Side-chain replacements in a minibinder against a metal-sulfur cluster assembly factor

The site on this metal-sulfur cluster assembly factor, from the Terrabacteria group, poses a problem of mixed chemistry. It consists mostly of loops, in which acidic side chains and threonines lie among leucines, isoleucines, prolines and a tryptophan. A binder has to cover nonpolar surface while leaving nearby polar groups with water or another partner. All structures and outcomes here come from computation, and none reflects a measured affinity.

Target sequence: MTEQEAWQALAGVVDPELGIDIVELGLVYRVEVDEHVVSVLMTLTTPGCPLHDVIVDGVERALTREGGQRVEVELTFDPPWDPERIGVAGLRDLGAPGSGG

Starting minibinder, 79 residues: SPRELIKLVKKLIQRPISYPAKTALIRIWIALKGGDPDTDSLRRMIKRVEKKMKSDNPEDRKILKKVKNALEEELRRRQ

Structure prediction before any mutation:
């Protein structure tokens, strides 16, 4: 899978309490894709979040393909999540999805 | 004022509160950033805070009370 496809798949992963996808929430800090591995660096809104396993499992499932790359998910809280990230992070690595962009 | 509410919520959302309390503040943050709230929006925000105030975490209760008081003051100023 390509980096663009990985970002699109991640936009399908929803925080179950907020009902907002993790890309829109600004939880995905970085996606790196090579021939063998899809690597995701991400955070959570709350370091002690009881739903972190649900979200991480959702990320792994969204990126797993039969016969595809291995998936690595790393959680970080440096930098800590900031609500100003909401609505920003998904556009910087995909190019502008709309017209003109 | 809505701008003061936004500043308060941004400051308080960074406090060491539980996930349920933080989700309430995140929803309020999103609603405030979406524009000047009407009275129905302010009432919904207050209800979100109230649902989470029965927390065992004293920091949750403290922070949520500050947000509730600010929301109620803004609601009173509009009525």
């Amino acid at each position: 899978m390509t980096e663009q496809e990985a970002w699109q798949a991640l936009a399908g992963v929803v925080d179950p309490e907020l009902g907002i996808d993790i890309v829109e929430l600004g939880l995905v800090y970085r996606v790196e894709v090579d021939e063998h591995v899809v690597s995701v660096l991400m955070t959570l809104t709350t370091p002690g979040c009881p739903l972190h396993d649900v979200i991480v499992d959702g990320v792994e499932r969204a990126l797993t393909r039969e016969g595809g790359q291995r998936v690595e998910v790393e959680l970080t809280f440096d930098p800590p999540w900031d609500p100003e990230r909401i609505g920003v992070a998904g556009l910087r690595d995909l190019g502008a999805p709309g017209s003109g962009g | 004022s809505p701008r003061e509410l936004i500043k308060l919520v941004k400051k308080l959302i960074q406090r060491p509160i539980s996930y349920p309390a933080k989700t309430a503040l995140i929803r309020i943050w999103i609603a405030l950033k979406g524009g000047d709230p009407d009275t129905d929006s302010l009432r919904r925000m207050i209800k979100r805070v109230e649902k989470k105030m029965k927390s065992d975490n004293p920091e949750d209760r403290k922070i949520l009370k500050k947000v509730k008081n600010a929301l109620e003051e803004e609601l009173r100023r509009r009525q």

In the starting model, binder helix 2 supplies most of the interface through Y19, K22, T23, I26, R27, W29, I30 and K33. Helix 1 adds K10 and I13, and helix 3 adds K52. Each variant is made from and compared with the reference, the best design so far, which is initially the starting design. All replacements are in the binder.

1. K10L/K52L is predicted to be harmful. Binder K10 forms a salt bridge with target E84, and K52 forms one with target E17. L10 still lies against target E84 and also meets P83, but L52 makes no lasting contact, and the bridge from binder K33 to target E84 disappears as well. Removing positive charge beside an acidic surface is a plausible cause, although the two replacements cannot be judged separately.

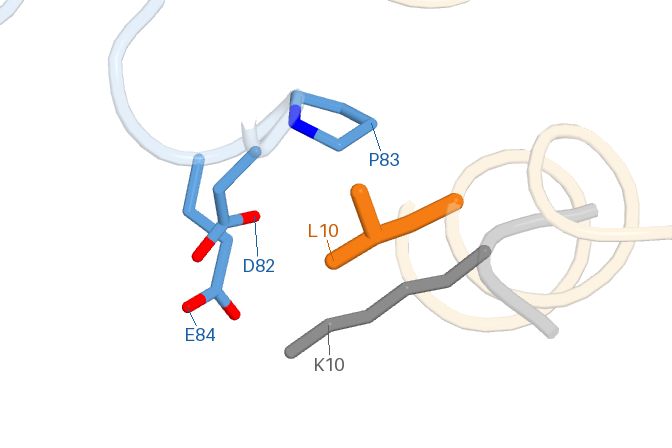
K10L, with the old side chain in gray, the new one in orange and target D82, P83 and E84 in blue. Throughout, dashed lines are the polar contacts of just the one model drawn; the text goes by what most predictions agree on, which may be fewer bonds.

2. K10E/Y19W gives a large predicted loss. In the reference, binder Y19 hydrogen-bonds to target D15 and rests against E17, T46, C49, P50 and L51. The variant cannot be placed reliably on the target, so its contacts are unknown. Glutamate may be repelled by target E84, and the larger indole may fit poorly where the tyrosine sits.

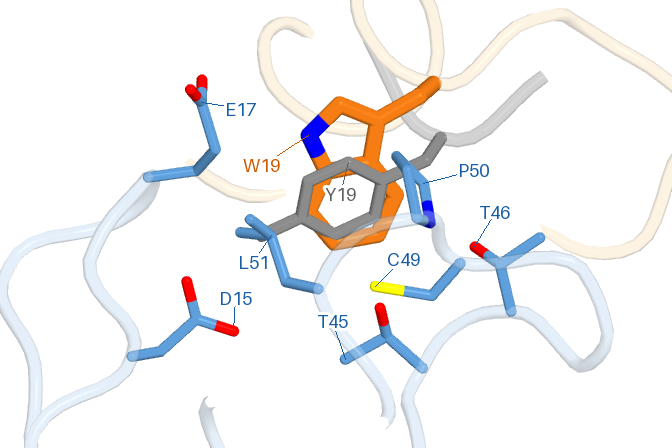
Y19W with target D15, E17, T45, T46, C49, P50 and L51.

3. Q14W/Y19F is expected to hurt. On binder helix 1, W14 settles against target W81, D82 and P83, which glutamine only grazes. F19 keeps the ring contacts of tyrosine but lacks the hydroxyl for bonding to target D15. Binder K22 and I30 also gain contacts, with target T46 and I20 respectively. The added packing yields no net benefit, and it is unclear which replacement is responsible.

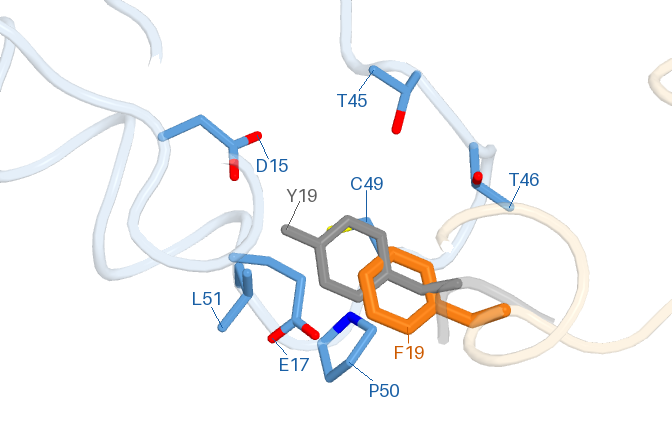
Y19F beside target D15, E17, T45, T46, C49, P50 and L51.

4. I26L/R27I is predicted to be very harmful. Binder I26 normally nestles against target L18, T45 and W81, while R27 lies along target L18 and hydrogen-bonds to its backbone. No dependable arrangement emerges for the variant. An isoleucine side chain at 27 cannot donate that bond, and leucine at 26 alters the shape of a central contact, so either could contribute.

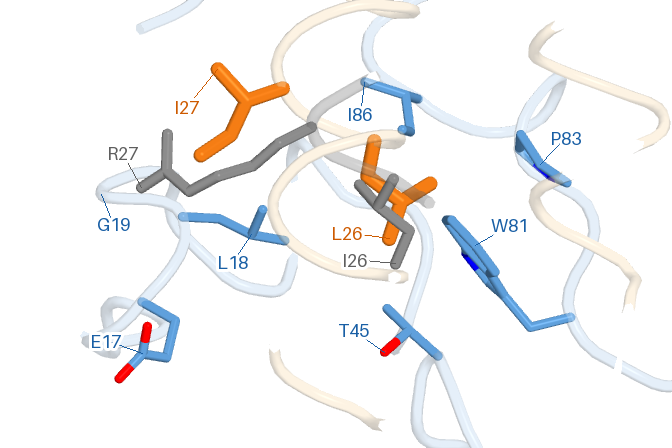
I26L/R27I among target residues including E17, L18, T45 and W81.

5. W29Q produces a large predicted loss. The binder tryptophan covers target P83 and E84, in a helical part of the site, and hydrogen-bonds to the P83 backbone. With glutamine, the position of the binder becomes uncertain. Glutamine can also donate a hydrogen bond, so the more likely deficit is the broad, rigid aromatic surface, which is well suited to lying against proline.

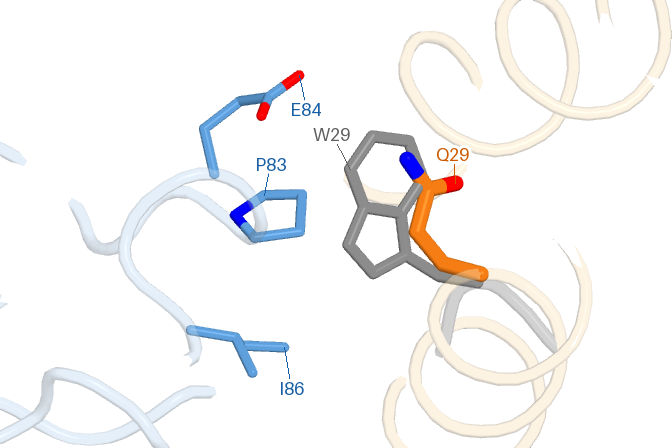
W29Q, with the variant laid onto the earlier design's pose, near target P83, E84 and I86.

6. I26L alone is expected to hurt badly. The packing of binder I26 against target L18, T45 and W81 gives way to a complex too uncertain to interpret, even with R27 retained. Leucine matches isoleucine in size and is similarly nonpolar, but branches one carbon farther from the backbone. This suggests that the target is sensitive to side-chain shape here.

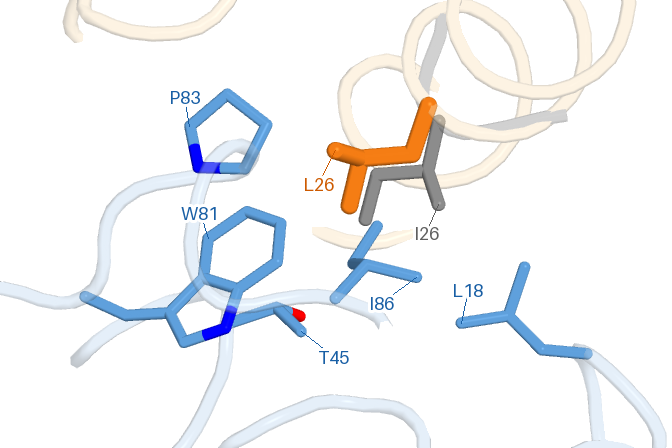
I26L superimposed on the earlier design's pose, with target L18, T45, W81, P83 and I86.

7. I17F/Y19G is predicted to be harmless, but offers no advance and is not kept. G19 gives up the tyrosine's hydrogen bond and packing, leaving only a glancing contact with target E17. In the preceding binder loop, F17 gains a backbone hydrogen bond to target T46, which I17 only skims. Binder S18 now also rests on that threonine, and binder T23 bonds to target E17. These additions may offset the missing ring.

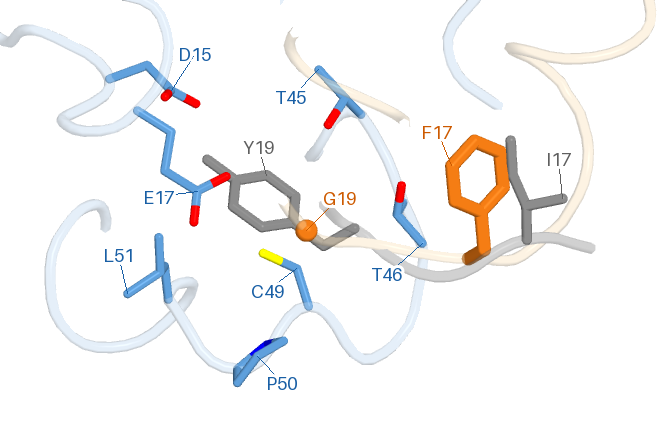
I17F/Y19G with target residues including D15, E17, T46 and P50.

8. I26S brings a large predicted loss. The model no longer settles on a trustworthy placement of the binder. Serine is small and polar, and probably cannot cover the surface of target L18, T45 and W81 as isoleucine does. Together with I26L, this points to a need for both nonpolar bulk and a particular shape.

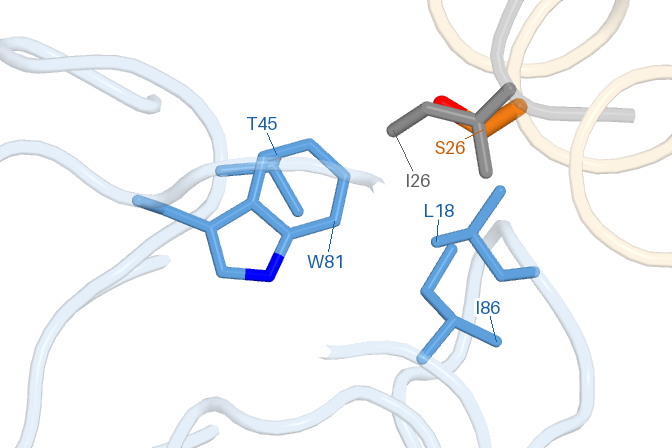
I26S facing target L18, T45, W81 and I86.

9. R27K is expected to be neutral, and the reference stays unchanged. Binder K27 preserves the packing against target L18, exchanges a hydrogen bond to the L18 backbone for one to the E17 backbone, and adds a salt bridge with E17. Both long, positively charged side chains appear to suit this acidic loop about equally.

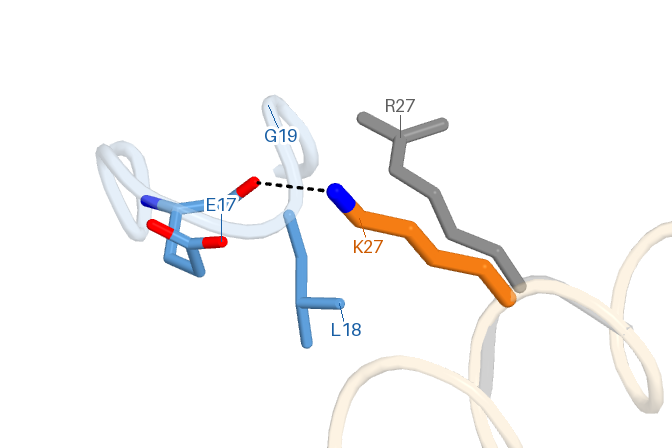
R27K next to target E17, L18 and G19.

10. K10N/S18H is a predicted loss. Short, neutral N10 gives up the salt bridge and packing with target E84 and merely brushes P83. In the binder loop, H18 loses the faint contact that serine has with target T46, and binder Y19 also parts from that threonine. Contacts thin out in both regions, so neither replacement can be singled out.

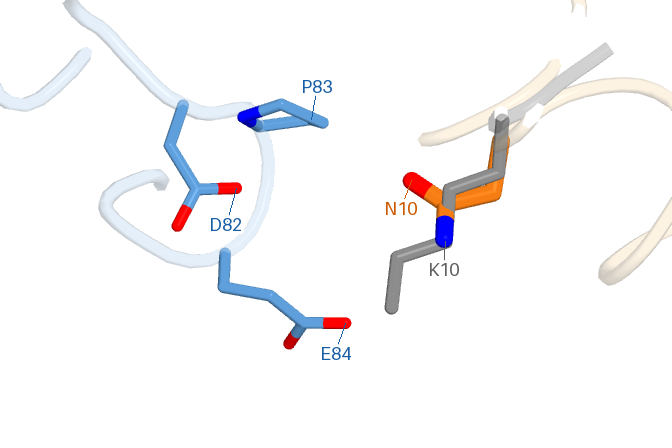
K10N with target D82, P83 and E84.

11. K22H is predicted to be helpful and becomes the reference. Binder K22 lies against target T45 and hydrogen-bonds to its backbone. H22 hydrogen-bonds to the same threonine and extends the packing to target T46. A compact ring with polar nitrogens plausibly matches these uncharged residues better than a flexible lysine, whose charge has no salt-bridge partner here.

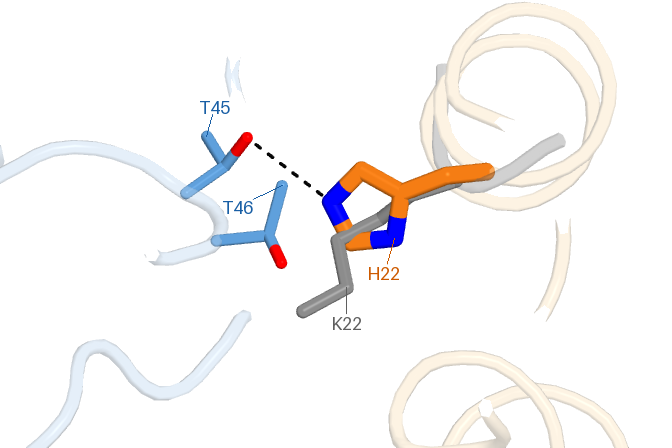
K22H beside target T45 and T46.

12. Y19K/I26L is predicted to be strongly harmful. The reference has binder Y19 against target E17, T46, C49, P50 and L51, and I26 against target L18, T45 and W81, whereas the variant has no reliable binding geometry. I26L is damaging alone in variant 6 and could account for this result, which therefore says little about lysine at 19.

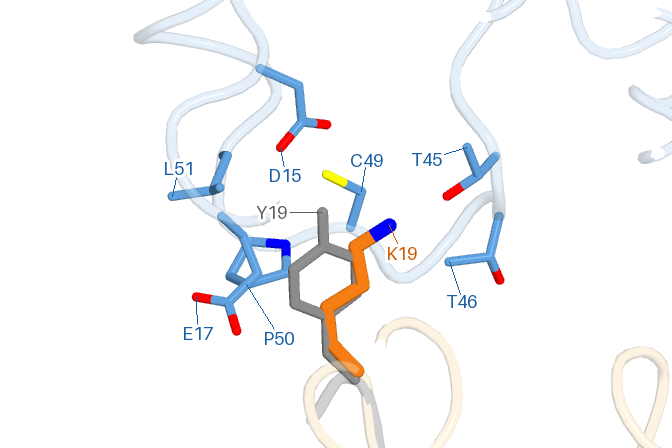
Y19K, with the variant overlaid on the earlier design's pose, near target residues including E17, T46, C49, P50 and L51.

13. T23V/R27K gives a predicted gain, and both replacements are carried forward. Binder V23 only grazes target E17 and L18, where threonine packs more closely. K27 stays against target L18 but lacks the hydrogen bonds that arginine makes to the E17 and L18 backbone in this reference. The contacts do not explain the gain. The earlier neutrality of R27K hints at a benefit from exchanging the threonine hydroxyl for a methyl group, but T23V is not tested alone.

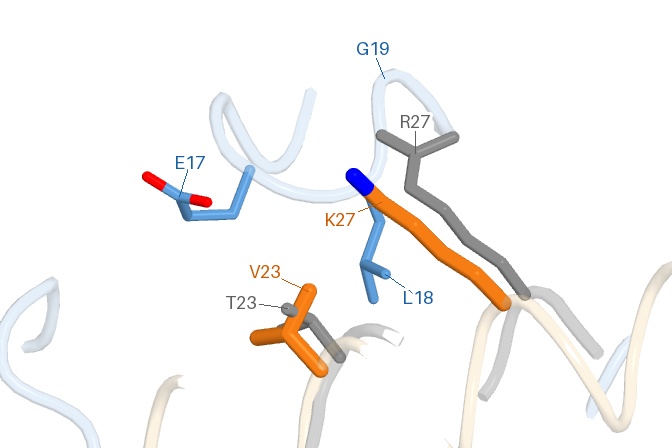
T23V/R27K with target E17, L18 and G19.

14. K10M/I26F is expected to hurt severely. M10 remains against target E84 but cannot form the salt bridge. F26 keeps target L18 and W81, loses T45, and reaches L25 and I86. Meanwhile binder I13, K27 and I30 lose their packing with target P83, L18 and I86, respectively. The bulky ring may displace its neighbors from the surface, although the missing charge at 10 could also contribute.

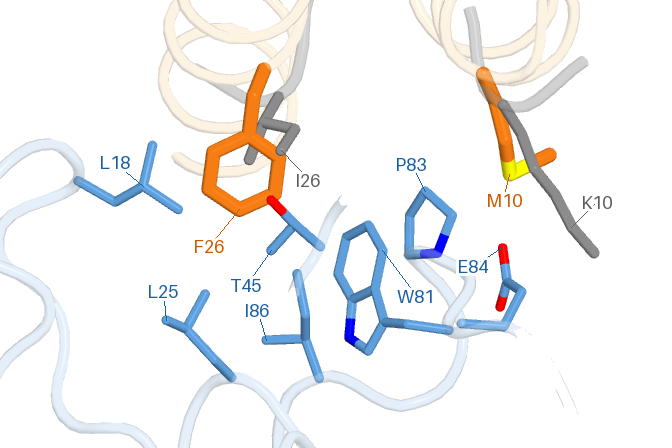
K10M/I26F among target L18, L25, T45, W81, P83, E84 and I86.

15. L12G/W29Y is expected to help, and this variant becomes the reference. Position 12, in binder helix 1, has no persistent target contact as either leucine or glycine. Y29 retains the tryptophan's contact with target P83 and packs against I86 instead of E84. Keeping an aromatic ring while acquiring a more hydrophobic partner may be favorable, but an indirect effect of L12G cannot be excluded.

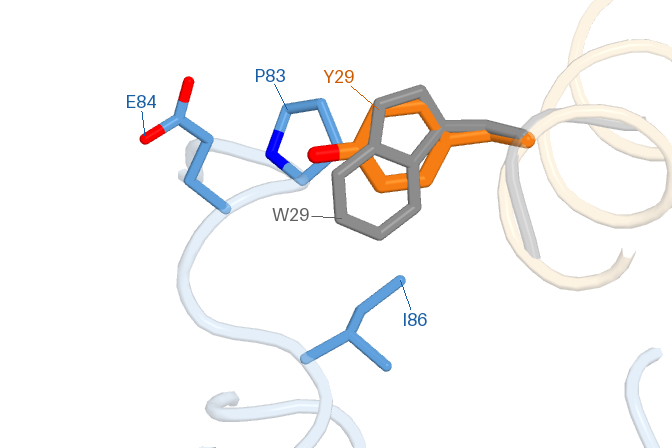
W29Y beside target P83, E84 and I86.

16. Q14E/K27E is predicted to be harmful and is not adopted. E14 loses the slight contacts of glutamine with target D82 and P83. E27 still lies along target L18 but lacks the hydrogen bond to the target E17 backbone that K27 makes in the current reference. Both replacements put negative charge near target carboxylates, so repulsion is a reasonable inference at either position.

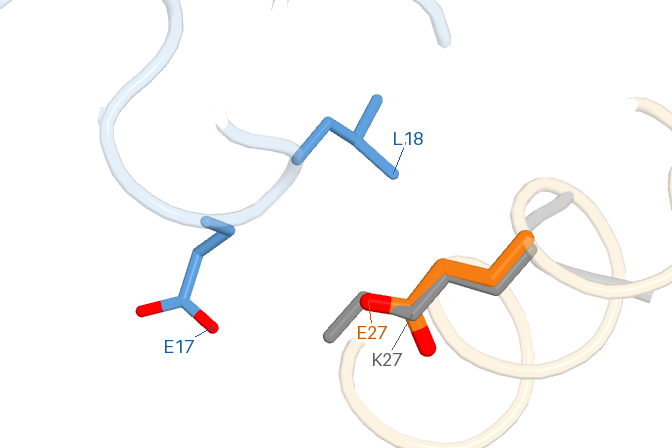
K27E with target E17 and L18.

The best design overall is variant 15, which carries L12G/K22H/T23V/R27K/W29Y. It represents a large predicted gain over the starting design, and its interface is modelled with confidence.

Final sequence: SPRELIKLVKKGIQRPISYPAHVALIKIYIALKGGDPDTDSLRRMIKRVEKKMKSDNPEDRKILKKVKNALEEELRRRQ

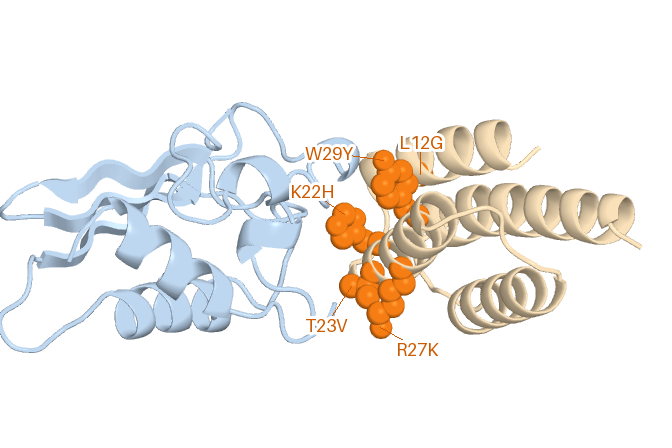
The whole final complex, with the target in pale blue, the binder in pale orange and side chains that differ from the start as orange spheres.

Against this target, the predictions favor an interface carried by binder helix 2, with isoleucine at 26 fitted against target L18, T45 and W81. Every variant with leucine, serine or phenylalanine there fares much worse, though phenylalanine is tested only alongside another replacement. Position 29 favors an aromatic ring over target P83, with binder I13 and I30 adding nonpolar contact at target P83 and I86. Histidine is preferred to lysine at 22, where it combines hydrogen bonding to target T45 with packing against T45 and T46. Valine is accommodated at 23. Binder Y19 covers target E17, T46, C49 and P50, yet appears dispensable when neighboring residues gain contacts.

Around this core, the predictions favor lysine at 10, which pairs with target D82 and E84 in the final model, and lysine or arginine at 27, beside target E17 and L18. Losses at those two positions come from paired replacements, so that guidance is less certain. The changes to avoid, on these predictions, are reshaping position 26, removing the ring at 29, and removing or reversing positive charge that faces the target's acidic residues.